Biochemist: The target is a DUF2314 domain-containing protein from Mycobacterium: MLAAVFGAGSPVVPMMHDDALNAASQRARSKLPALRALFNNGLAPGGFLLLKAPFDAADGVREWMWVEVSSWTDDAITGFLVNEPASSLDLHAGQTVEVAESTVFDYMHKRSDGVIDGNETERLICSRLN

The starting antibody Fv, numbered sequentially along each chain, is: VH: EVKLLESGPGLVQPSQTLSLTCTVSGFSLTSYTVSWVRQPPGKGLEWIAAISGVGLTDYNSALKSRLSINRDTSKSQVFLKMNSLQTEDTAIYFCTRSEPMSEFAYWGPGTMVTVSS VL: DIQMTQSPPSLSASLGDKVTITCQASQDLIPFLAWYQQKPGKAPRQLIRYISIPYLGTPSRFSGSGSGRDFSFSISNVASEDIASYYCLQYFAGNTFGAGTKLEIK

Co-folded model of the target and the binder:
Amino acid sequence: MLAAVFGAGSPVVPMMHDDALNAASQRARSKLPALRALFNNGLAPGGFLLLKAPFDAADGVREWMWVEVSSWTDDAITGFLVNEPASSLDLHAGQTVEVAESTVFDYMHKRSDGVIDGNETERLICSRLN
Amino acid sequence: EVKLLESGPGLVQPSQTLSLTCTVSGFSLTSYTVSWVRQPPGKGLEWIAAISGVGLTDYNSALKSRLSINRDTSKSQVFLKMNSLQTEDTAIYFCTRSEPMSEFAYWGPGTMVTVSS
Amino acid sequence: DIQMTQSPPSLSASLGDKVTITCQASQDLIPFLAWYQQKPGKAPRQLIRYISIPYLGTPSRFSGSGSGRDFSFSISNVASEDIASYYCLQYFAGNTFGAGTKLEIK
């Protein structure tokens, strides 16, 4: 189960960099041009595109949050936060945010039939905890 | 102002084909998903079908073999056809529009369809 | 297909009570679960998306929680305007509403 992606209030240990996780992120990032085209060509009913991006809390901890894309032009991405921050970050779930494409860490494309494409970094993290 | 208005035959006989129209205003069909949801009298909600801003469709799997959703974007109309009607298809039929964070954000008032032998 | 079992089918509460409605899915939904309110004679209105995230305009006394297959919706400080039917919705694969819970004020 991928509940940790959207686990409300569960403190996620700050993302630790390692070669496997960074490689998974780079594979995800290599798909961003195609995902932009997919989004702008129109998703099927019930399809969602989410991007994982960093937000810096006042205490210096970086929190990685999912953003449901609502607009993707040039290098500018606008969307909605899909979870509450666990830190003192002054953001709220459902709030509109802007994401720089260069900072995107991972993606999730949920298709109308329930197939999840992407989210390799979270699957990797979850496989290590079991 | 976003508005959706359903129209349909009211009374139909079993085995006939239902044809419903949703006429929309205040937005372009090319930008939003429109869906059909029905509610039998005194019962719960059932999603039927959807058509996206780019014309991609999705259907309730239990009903898919009897359903067709289409649209005419120039007339701001979405159409639902349902074949082989049975009395169990008696319901209020709503059309709805999506928005970010909501699959069914705006709703028409619904149109009653009675399937009676 | 994903089946949703919602309970109870009806619920009677006094003003100011806290009430809880549950939905159980036939499979894990990852967070694609929402809650809707339908007042008598009206179209439904979304209250909550992504299990716990309030939709714009949702009063703070409405809340959602859960994970996996088990989800809950609560109304704290129940008011007379809360007389309605409440539905969960899975939108992970297709769309399936729960059967509904009718809330009445005694």

Structural biologist: All structures and binding outcomes here are predictions from modeled complexes, not measurements.

Biochemist: What is the predicted effect of heavy-chain T57V with D58W on binding?

Structural biologist: Negative. In CDR-H2, V57 loses threonine's marginal contact with target P45. W58 keeps aspartate's packing against P45, adds A44 and hydrogen-bonds to S112. However, the pose shifts: the heavy chain gains contacts with target N41 and L43, while its S52, V54 and L56 lose their original packing. That trade may be the cost, though neither substitution is tested alone.

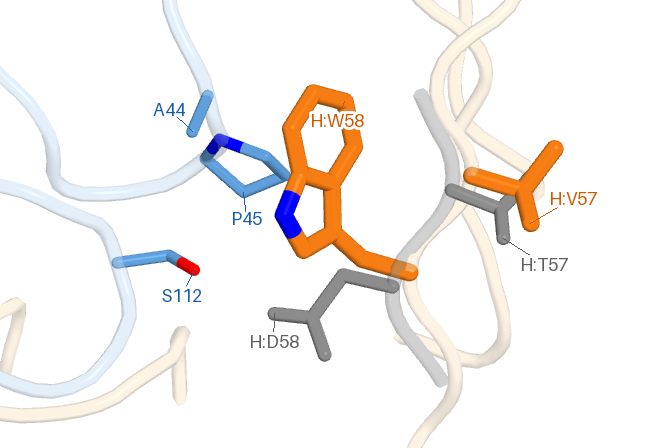
Heavy-chain T57V and D58W near target A44, P45 and S112, with the old binder overlaid on the new pose (old side chains gray, new orange, target blue). Only one of the repeated predictions is pictured each time, with dashes for its possible hydrogen bonds; a bond that most other predictions lack is treated as absent in the text.

Biochemist: Is light-chain D28W predicted to hurt binding?

Structural biologist: Yes, badly. This CDR-L1 aspartate has no stable target contact, yet the tryptophan variant cannot be placed reliably. The old contacts don't explain that.

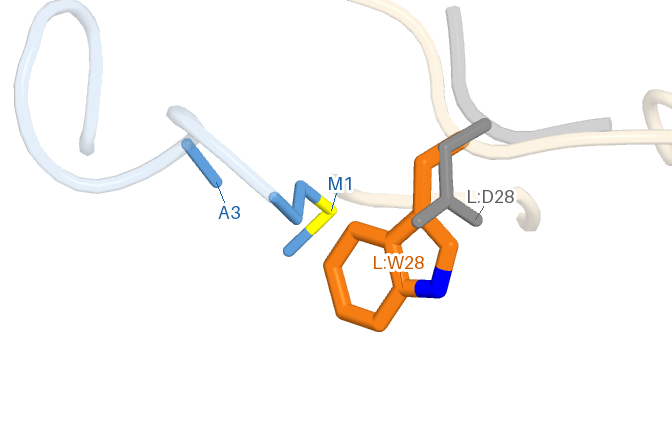
Light-chain D28W near target M1 and A3, overlaid on the earlier design's pose.

Biochemist: What is the expected outcome of heavy-chain L56W with P100S?

Structural biologist: Probably much diminished binding. L56 in CDR-H2 rests against target A44, and P100 in CDR-H3 against target F80. With both replaced, no convincing binding mode emerges. Tryptophan's bulk or the loss of proline's rigidity could be responsible.

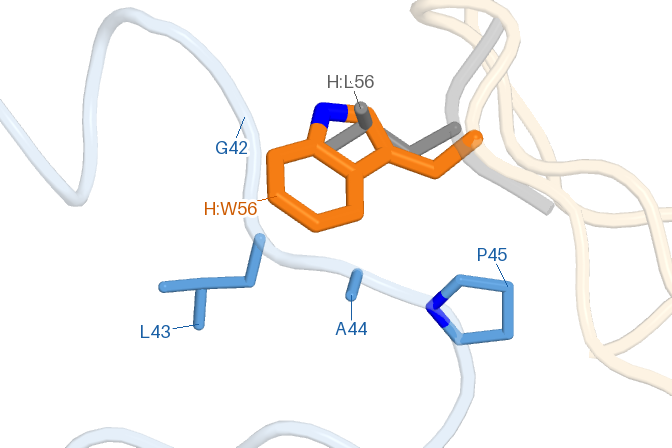
Heavy-chain L56W beside target G42, L43, A44 and P45.

Biochemist: Does light-chain R49H weaken or strengthen the modeled association?

Structural biologist: It weakens it. This framework arginine lies against target F48 and forms a salt bridge with E68. Histidine maintains neither contact, presumably because it is shorter and mostly uncharged.

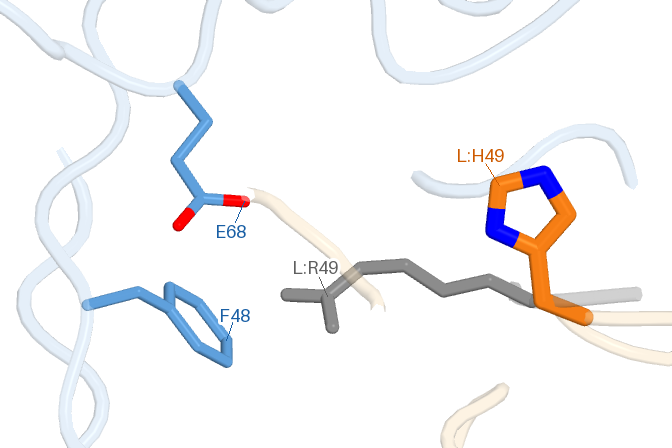
Light-chain R49H with target F48 and E68.

Biochemist: Might the light-chain F92D variant be expected to bind more poorly?

Structural biologist: Yes, far poorer binding is expected. F92 in CDR-L3 packs against target G114 and I116 and makes backbone hydrogen bonds with K110 and G114. Aspartate leaves the pose uncertain, suggesting that this site favors a nonpolar side chain over a charge.

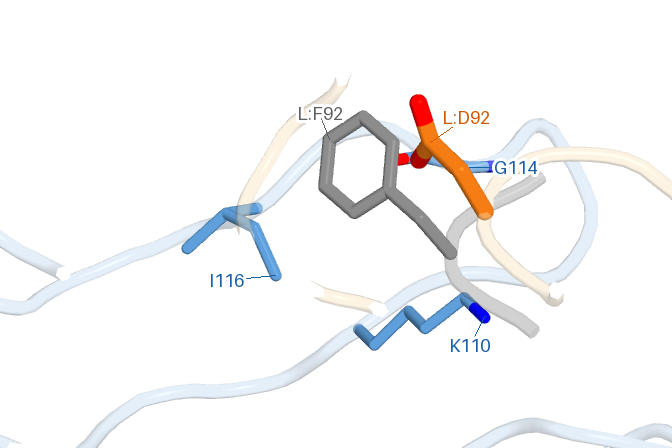
Light-chain F92D with target K110, G114 and I116.

Biochemist: What effect is predicted for light-chain R49E?

Structural biologist: Strongly negative. Arginine's contacts with target F48 and E68 give way to an unreliable pose. Glutamate would face the like charge of E68, which may explain why it fares worse than histidine.

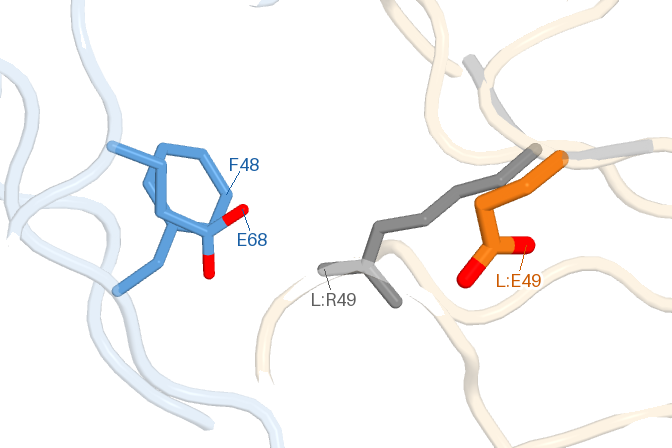
Light-chain R49E with target F48 and E68.

Biochemist: Does light-chain F32W hurt predicted binding?

Structural biologist: No, it helps, and this variant becomes the running best. In CDR-L1, tryptophan keeps phenylalanine's packing against target F48 and K110 and also reaches I116. Light-chain I53 gains contact with target V82, and F92 with the target's K110. The larger ring probably covers this largely nonpolar surface more fully.

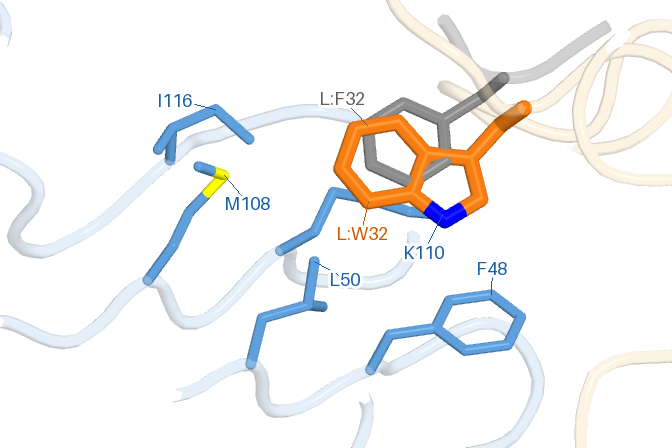
Light-chain F32W among target F48, L50, M108, K110 and I116.

Biochemist: From there, what should we expect of light-chain W32N with G94D?

Structural biologist: Probably much weaker binding. Asparagine removes the ring contacting target F48, K110 and I116, while aspartate replaces a CDR-L3 glycine whose backbone hydrogen-bonds to that of target S112. No dependable pose results. Lost packing or a constrained backbone could each contribute.

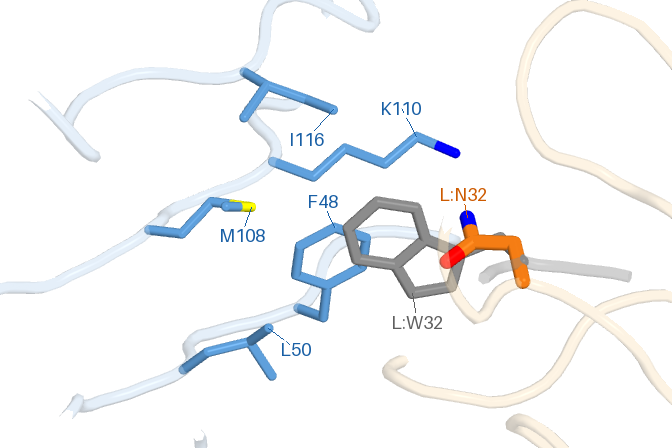
Light-chain W32N among target F48, L50, M108, K110 and I116.

Biochemist: Is light-chain F92L predicted to weaken or strengthen the association?

Structural biologist: Neither, so F92 stays. Leucine loses target I116 but keeps the packing against K110 and G114, with backbone hydrogen bonds to both. Light-chain R49 regains a salt bridge to target E68, absent in the running best, while heavy-chain M101 loses contacts with target E68 and G94. Given the aspartate result, nonpolar character seems to matter more here than aromaticity.

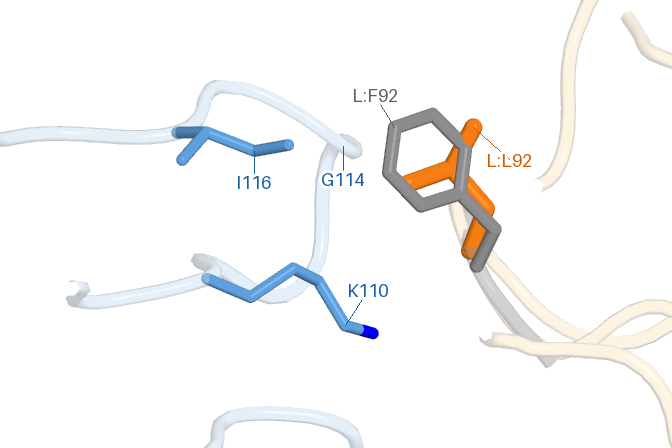
Light-chain F92L with target K110, G114 and I116.

Biochemist: Would you expect poorer binding from light-chain Y50N?

Structural biologist: Yes, much poorer in the prediction. This CDR-L2 tyrosine hydrogen-bonds to target E68 and leans on V82. Asparagine does neither, contacting target F6 instead, and light-chain I30 loses its hold on target A3 and F6. Tyrosine's long reach, combining a ring and a hydroxyl, seems important.

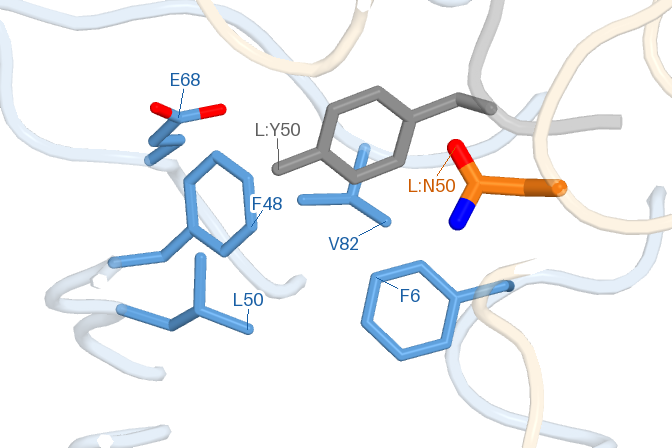
Light-chain Y50N among target F6, F48, L50, E68 and V82.

Biochemist: How does light-chain I30G affect predicted binding?

Structural biologist: Positively, making it the running best. Isoleucine in CDR-L1 packs against target L2, A3 and F6, whereas glycine only grazes L2 and F6. But light-chain D28 now contacts target L2 and hydrogen-bonds to the backbone of L2 and A3. Glycine may let the loop settle against that helix, outweighing the lost packing and the loss of contacts from heavy-chain M101 to target E68 and light-chain I53 to target V82.

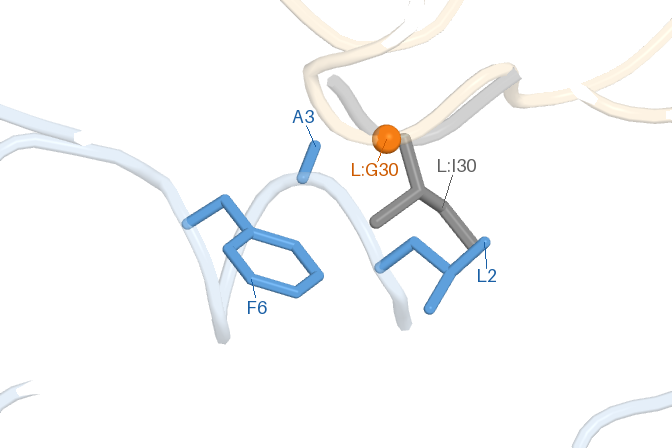
Light-chain I30G with target L2, A3 and F6.

Biochemist: Does heavy-chain E103P with light-chain I53V hurt binding in the model?

Structural biologist: No, it helps, and both substitutions join the running best. Proline in CDR-H3 gives up glutamate's faint contact with target F48, while valine in CDR-L2 preserves the packing against target A93 and G94. In the light chain, W32 gains a hydrogen bond to target E68, P31 reaches target V82, and Y50 reaches target G94, although D28 and Y91 each lose a hydrogen bond. The benefit looks indirect and cannot be assigned to either substitution.

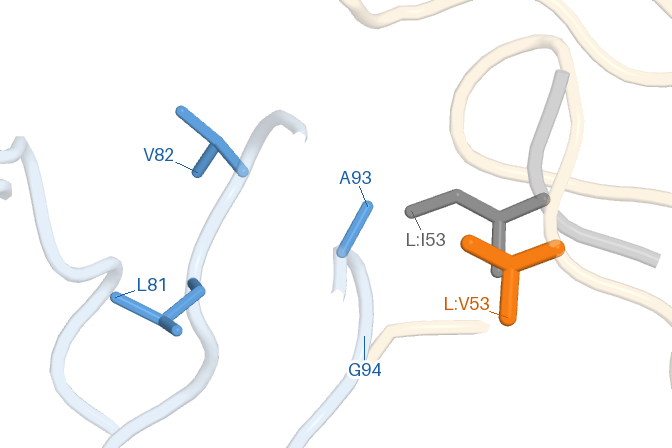
Light-chain I53V with target L81, V82, A93 and G94.

Biochemist: What is the expected outcome of heavy-chain L56G?

Structural biologist: Probably diminished binding. Leucine covers target A44, whereas glycine merely brushes P45. Here, removing a side chain apparently costs packing without a compensating gain.

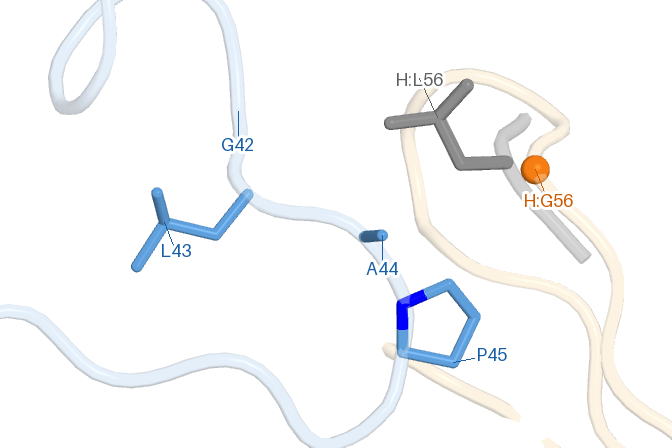
Heavy-chain L56G beside target G42, L43, A44 and P45.

Biochemist: Does heavy-chain L56W with light-chain A93D weaken or strengthen the predicted association?

Structural biologist: It weakens it greatly. W56 retains target A44 and adds P45. In CDR-L3, D93 trades alanine's contact with target D113 for a salt bridge to K110. Meanwhile, light-chain W32 and F92 stop packing against target K110, and Y91 loses target F48, though F92 picks it up. The salt bridge may draw the lysine away from those rings, but L56W appears in two unfavorable pairs and could also be responsible.

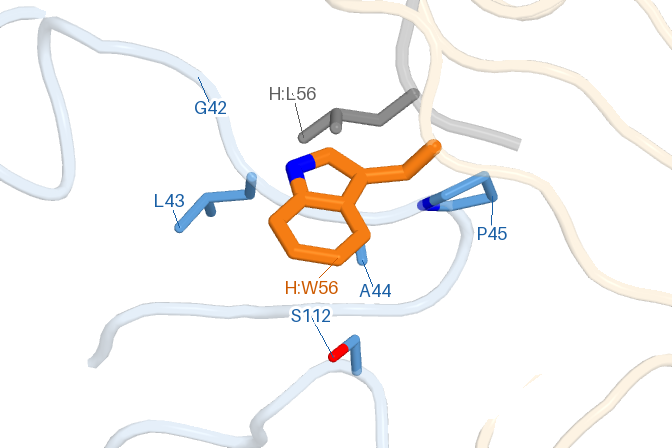
Heavy-chain L56W beside target G42, L43, A44, P45 and S112.

Biochemist: Which design is best overall?

Structural biologist: The one carrying light-chain I30G, F32W and I53V with heavy-chain E103P. It is predicted to bind far better than the start, with a confidently modeled interface: VH: EVKLLESGPGLVQPSQTLSLTCTVSGFSLTSYTVSWVRQPPGKGLEWIAAISGVGLTDYNSALKSRLSINRDTSKSQVFLKMNSLQTEDTAIYFCTRSEPMSPFAYWGPGTMVTVSS VL: DIQMTQSPPSLSASLGDKVTITCQASQDLGPWLAWYQQKPGKAPRQLIRYISVPYLGTPSRFSGSGSGRDFSFSISNVASEDIASYYCLQYFAGNTFGAGTKLEIK

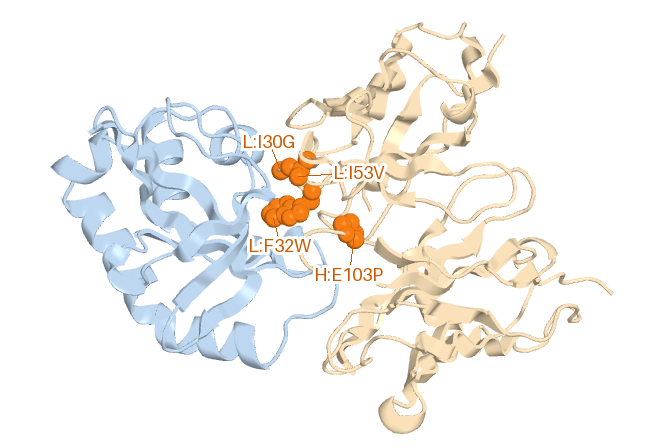
The whole final complex, with the target pale blue, the binder pale orange and side chains that differ from the start as orange spheres.

Biochemist: What does this target want from a binder?

Structural biologist: The predictions favor light-chain aromatics that combine packing with hydrogen bonding: W32 against target F6, F48, L50 and K110, and Y50 against target F80, V82 and G94, both bonded to target E68. Light-chain position 92 suits a nonpolar residue, phenylalanine or leucine, beside target K110 and G114. Glycine at light-chain 30 appears to let D28 reach the target's N-terminal helix. Arginine remains the preferred residue tried at light-chain 49, although it has no steady contact in the final model.

On the heavy chain, the predictions favor keeping L56 within the group that grips target G42, A44 and P45, while P100 and M101 cover target F80.

They disfavor acidic residues at light-chain 49 and 92, tryptophan at light-chain 28, and shrinking light-chain Y50 or heavy-chain L56. Tryptophan in CDR-H2 and aspartate at light-chain 93 or 94 also warrant caution, though they appear only in paired substitutions.